Engineer: How does a small helical protein grip a surface made largely of loops, where exposed backbone lies among charged side chains and scattered nonpolar patches? That is the problem at this site on a bacterial 3',5'-cyclic-AMP phosphodiesterase.

The target sequence is: MSHQAIATAHPLQPLPPGAFRILQITDSHLYADPHGCLAGINTLQSFQAVLEQARALPAEMILATGDLVHDASPEGYQRVRDAFAALGLPVYCLPGNHDLPAVMSRCLDRDGITSPKLVSHGDWAIFLLDSTIPGEEGGRLAEEELDRLEQGLEQNPGKHALICLHHHPVPVGSAWMDRMALENPERFFGLLQRFPNVRGILWGHIHQTYDATYRDMRLMGSPSTCIQFTPRVDHFAIDNEPPGMRWLELFPDGRIRTGVQRLQRMPLGLDLSSVGY

The starting minibinder, 93 residues long, is: MEGLDNIIKQLEKVEATGDIREIARIFNFGYRYLLQVKNALNDAEREGKVSPEEMEELKKELRETILDVDERLKKYPDENIKKIREKVKSLLN

Analyst: All the structures here are computed, and every statement about binding is a prediction from a modeled interface rather than a measurement.

Engineer: Each design is a variant of the current lead, which at first is the starting sequence. What happens with asparagine 6 to lysine, in the binder's first helix?

Analyst: It is predicted to weaken binding greatly. Binder Asn6 hydrogen bonds to the backbone of target Pro134 and rests against Gly135 and Glu136. The lysine design has no reliable placement on the target, so I can only infer that a long, charged chain cannot reproduce the short amide's fit. Asn6 stays.

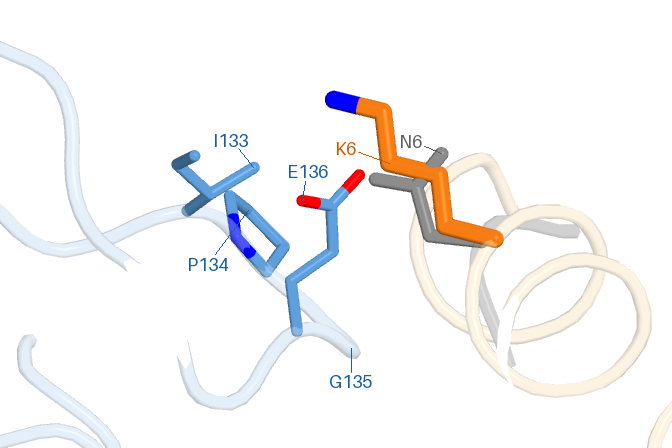
Asparagine 6 to lysine, with the old side chain in gray, the new one in orange, and target Ile133, Pro134, Gly135 and Glu136 in blue. Throughout, dashed lines are the polar contacts of just the one model drawn; the discussion ignores those that don't recur across predictions.

Engineer: What about tyrosine 33 to arginine, in the binder's second helix?

Analyst: That is expected to hurt badly, so the lead is unchanged. The tyrosine lies against target Pro134 and Gly135, while the arginine design has no trustworthy bound arrangement. A flat ring probably covers this stretch of loop better than a flexible cation does.

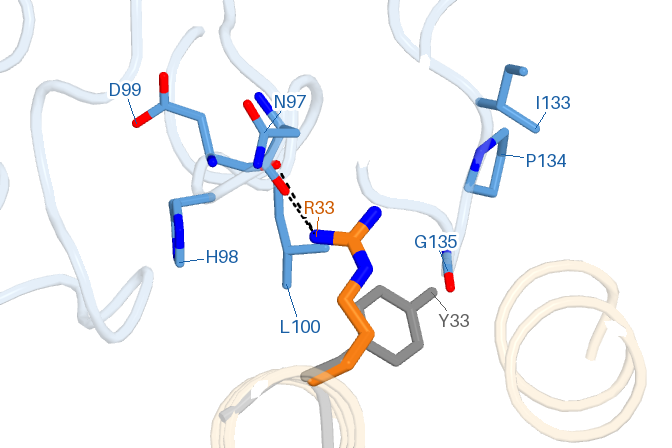
Tyrosine 33 to arginine, with target His98, Leu100, Pro134 and Gly135.

Engineer: And glutamine 36 to serine, a turn further along?

Analyst: This is predicted to strengthen binding, and the design becomes the current lead. Glutamine hydrogen bonds to the backbones of target His70 and His98 and touches Asp71, Ala72 and Leu100. Serine keeps only the Leu100 contact, but binder Leu35 now meets target Asp71, and binder Asp43 forms a salt bridge with target Arg106. The benefit may come from how the surrounding helix settles.

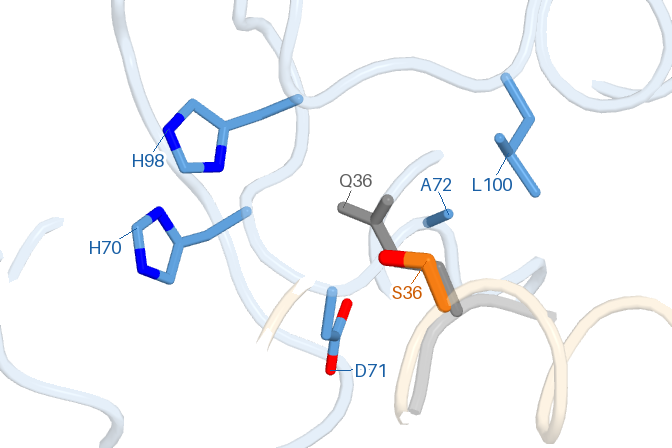
Glutamine 36 to serine, with target His70, Asp71, Ala72, His98 and Leu100.

Engineer: With Ser36 in the binder, how does arginine 32 to threonine fare?

Analyst: Predicted binding falls sharply, and the substitution is dropped. In the current lead, this second-helix arginine hydrogen bonds to target His70 and His98 and leans on His70. The threonine design cannot be placed with confidence. Its short, branched side chain may not bring a polar group within reach of His70.

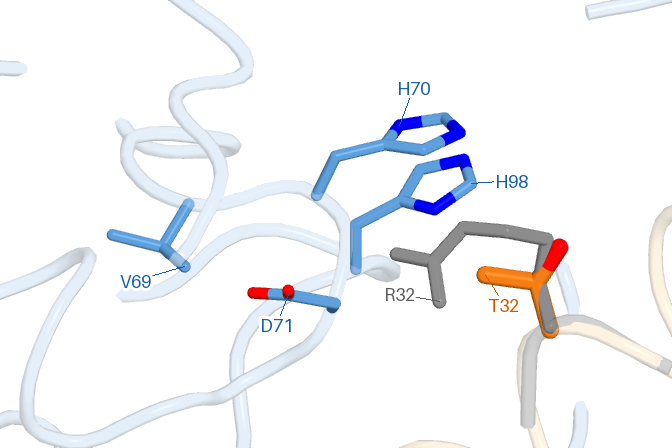
Arginine 32 to threonine, overlaid on the earlier design's pose, with target His70, Asp71 and His98.

Engineer: Back in the first helix, what does asparagine 6 to tyrosine do?

Analyst: It is expected to hurt a great deal, so the asparagine remains. No dependable complex emerges to show what replaces the bond to target Pro134. Tyrosine can donate a hydrogen bond, but its hydroxyl sits beyond a bulky ring, probably too far out for that backbone.

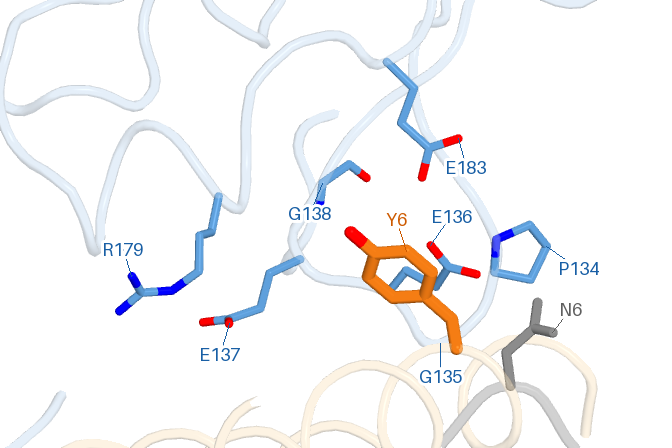
Asparagine 6 to tyrosine, overlaid on the earlier design's pose, with target Pro134, Gly135, Glu136 and Glu137.

Engineer: And asparagine 6 to leucine?

Analyst: Much weaker binding is predicted here too, and the lead stands. Leucine is close to asparagine in size but its side chain cannot hydrogen bond to target Pro134. Its own contacts are uncertain, yet the three replacements together suggest that this position needs both compactness and polarity.

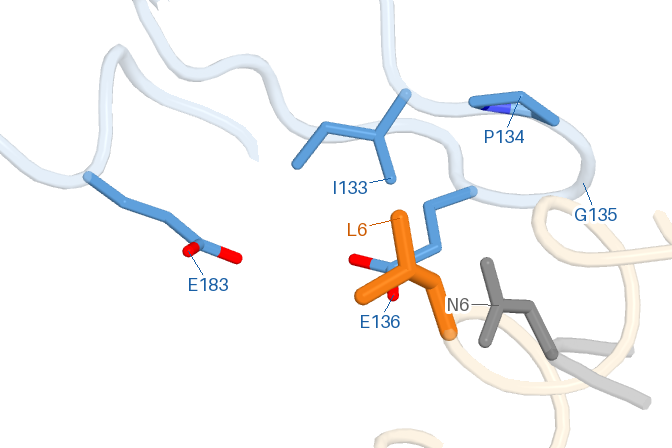
Asparagine 6 to leucine, overlaid on the earlier design's pose, with target Ile133, Pro134, Gly135 and Glu136.

Engineer: What of glutamine 10 to valine, on the same helix?

Analyst: That is predicted to weaken binding severely and is not kept. In the current lead, Gln10 hydrogen bonds to the backbone of target Gly135 and lies against Glu136. The valine design finds no convincing position, plausibly because valine lacks both the reach and the amide.

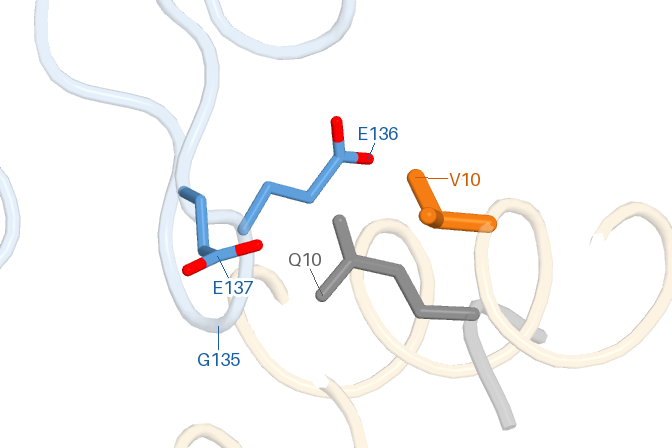
Glutamine 10 to valine, overlaid on the earlier design's pose, with target Gly135, Glu136 and Glu137.

Engineer: How about aspartate 43 to asparagine, late in the second helix?

Analyst: Predicted binding is essentially unchanged, so the lead keeps aspartate. Both side chains touch target Pro74, but the neutral amide gives up the salt bridge to Arg106. That charge pair apparently contributes little, as often happens when water competes for both partners.

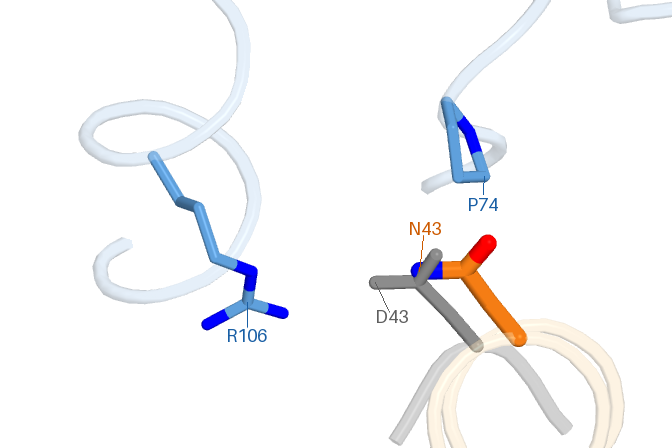
Aspartate 43 to asparagine, with target Pro74 and Arg106.

Engineer: Near the other end of that helix, what follows from arginine 25 to asparagine?

Analyst: A large loss of binding is expected, and arginine stays. It forms a salt bridge with target Glu137 and lies against Trp176 and Phe236, though near the like charge of Arg179. The asparagine design has no reliable bound structure. A short, neutral residue presumably supplies neither the charge pairing nor the broad contact with those rings.

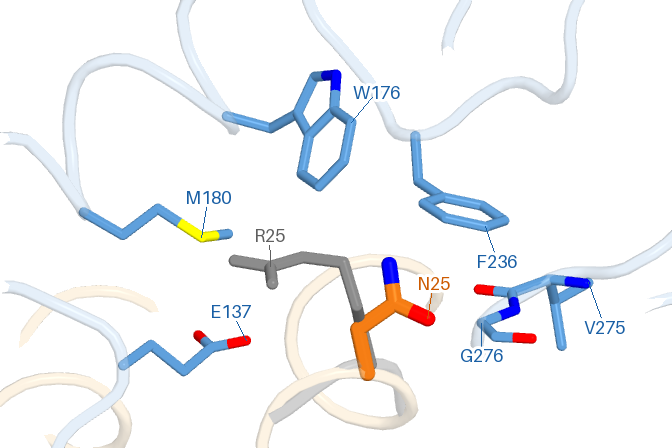
Arginine 25 to asparagine, overlaid on the earlier design's pose, with target Glu137, Trp176 and Phe236.

Engineer: What does arginine 32 to asparagine do?

Analyst: It is predicted to strengthen binding greatly, making this design the current lead. Asparagine keeps the hydrogen bond and packing with target His70, loses the bond to His98, and adds one to the backbone of Tyr277. An amide of this length may bridge His70 and Tyr277 with less flexibility to give up than arginine and better geometry than threonine. Arginine also reaches Tyr277 in the starting design, so that bond alone is an incomplete explanation.

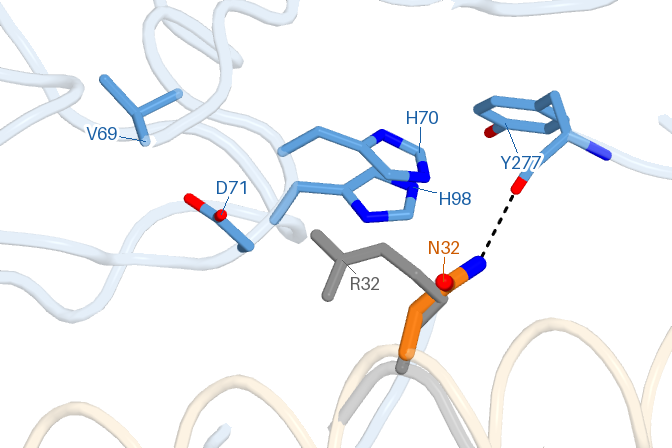
Arginine 32 to asparagine, with target His70, His98 and Tyr277.

Engineer: The binder now carries Asn32 and Ser36. What about lysine 49 to glutamate, in a loop?

Analyst: It is expected neither to help nor to hurt, and it is not carried forward. Lysine has no consistent target contact in the current lead, whereas glutamate pairs with target Arg106. The cost of ordering and partly dehydrating those side chains may cancel their attraction.

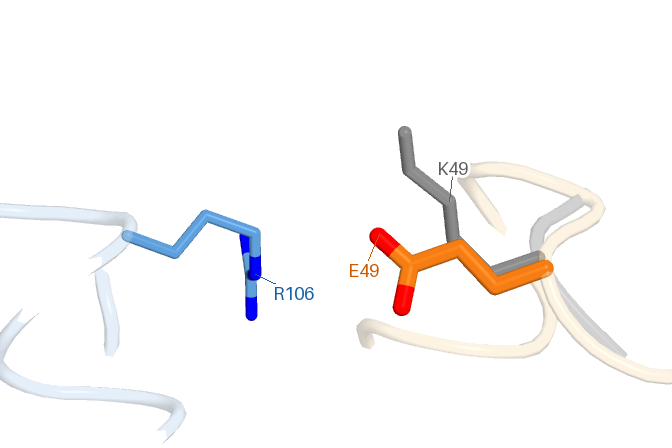
Lysine 49 to glutamate, with target Arg106.

Engineer: And aspartate 43 to phenylalanine?

Analyst: This one is expected to help, and the design takes over as the current lead. The ring keeps the contact with target Pro74 and spreads across Val103, Arg106 and Cys107. Binder Glu47 now supplies the salt bridge to Arg106, while binder Glu22 loses its packing against target Arg179. Since asparagine makes no difference here, the gain probably reflects covering a nonpolar patch more than removing a charge.

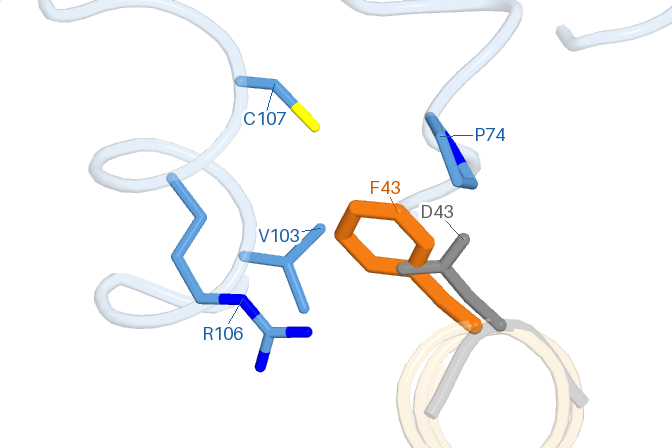
Aspartate 43 to phenylalanine, with target Pro74, Val103, Arg106 and Cys107.

Engineer: With Phe43 added to the binder, how does serine 36 to methionine compare?

Analyst: The two are about level in predicted binding, so serine stays. In this lead, it hydrogen bonds to the backbone of target Asp71 and touches Leu100. Methionine trades the bond for packing across Asp71, Ala72, His98 and Leu100. Binder Glu22 and Asn32 gain packing with target Arg179 and His98 respectively, while binder Tyr33 loses touch with Leu100. These exchanges may balance, and small size alone evidently does not explain serine's advantage over glutamine.

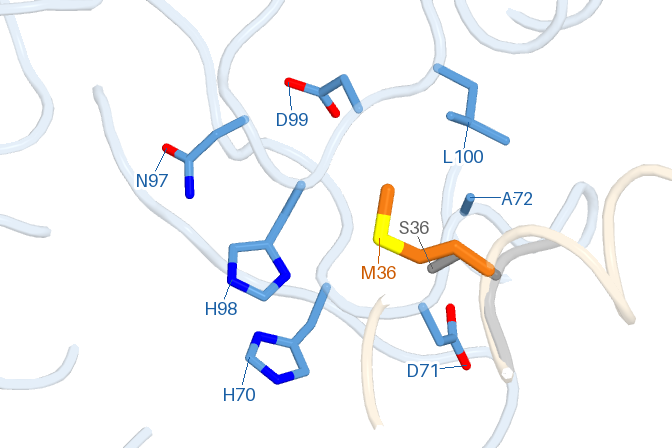
Serine 36 to methionine, with target Asp71, Ala72, His98 and Leu100.

Engineer: What happens with isoleucine 7 to threonine, in the first helix?

Analyst: Modeled binding hardly moves, and isoleucine is retained. Packing against target Gly135 gives way to a hydrogen bond with its backbone, and binder Glu2 loses contact with target Pro134. Either kind of contact with the glycine seems acceptable.

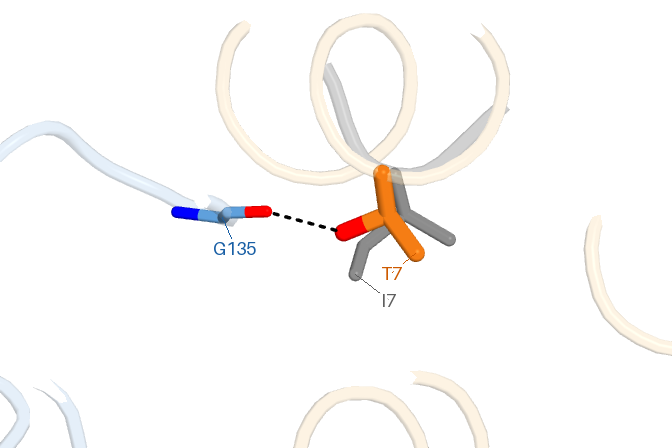
Isoleucine 7 to threonine, with target Gly135.

Engineer: And asparagine 32 to aspartate?

Analyst: No appreciable change is predicted, so the lead keeps asparagine. Aspartate preserves the hydrogen bond and packing with target His70, drops the bond to Tyr277, and gains contact with His98. The two residues have nearly the same shape, which suggests that geometry at His70 matters more than neutrality or the Tyr277 bond.

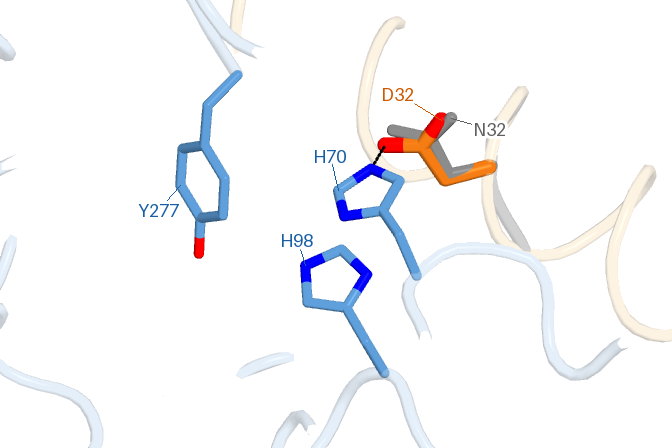
Asparagine 32 to aspartate, with target His70, His98 and Tyr277.

Engineer: What about phenylalanine 29 to tyrosine, in the second helix?

Analyst: Binding is expected to stay about the same, and phenylalanine remains. Either ring sits against target His98, Gly135, Glu136 and Glu137. Tyrosine adds a hydrogen bond to the Glu136 backbone, and binder Glu22 regains packing with target Arg179. The new bond may only repay the hydroxyl's lost contact with water.

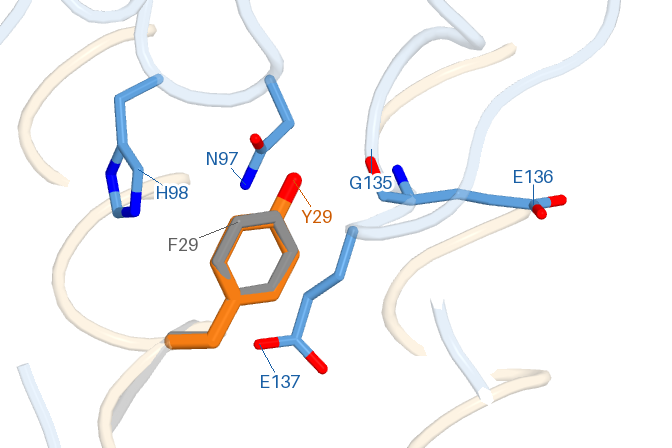
Phenylalanine 29 to tyrosine, with target His98, Gly135, Glu136 and Glu137.

Engineer: Which design ranks highest overall?

Analyst: The one combining glutamine 36 to serine, arginine 32 to asparagine and aspartate 43 to phenylalanine. It is predicted to bind far more strongly than the starting design, and its interface is modeled with confidence.

Its sequence is: MEGLDNIIKQLEKVEATGDIREIARIFNFGYNYLLSVKNALNFAEREGKVSPEEMEELKKELRETILDVDERLKKYPDENIKKIREKVKSLLN

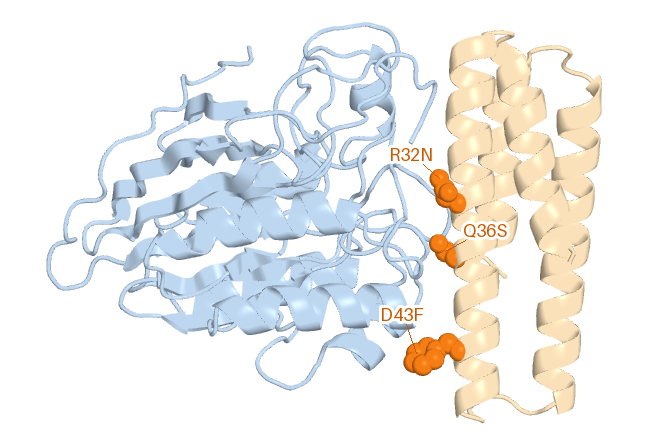
The whole final complex, with the target in pale blue, the binder in pale orange, and the side chains that differ from the start as orange spheres.

Engineer: So what does this target want from a binder?

Analyst: Along the target loop from Pro134 to Glu137, the predictions favor amides at binder positions 6 and 10 and aromatic rings at 29 and 33. They favor arginine at 25, pairing with target Glu137 and lying against Trp176 and Phe236. Binder position 32 does best with asparagine or aspartate facing target His70, and position 43 with phenylalanine over the patch around target Pro74 and Val103. Serine or methionine suits binder position 36, and isoleucine or threonine suits 7.

On the binder, the predictions argue against lysine, tyrosine or leucine at 6, valine at 10, asparagine at 25, threonine or arginine at 32, and arginine at 33. They give little reward for a salt bridge from position 43 or 49 to target Arg106. They favor preserving the polar fit against the target's loops while covering the nonpolar patch on its helices.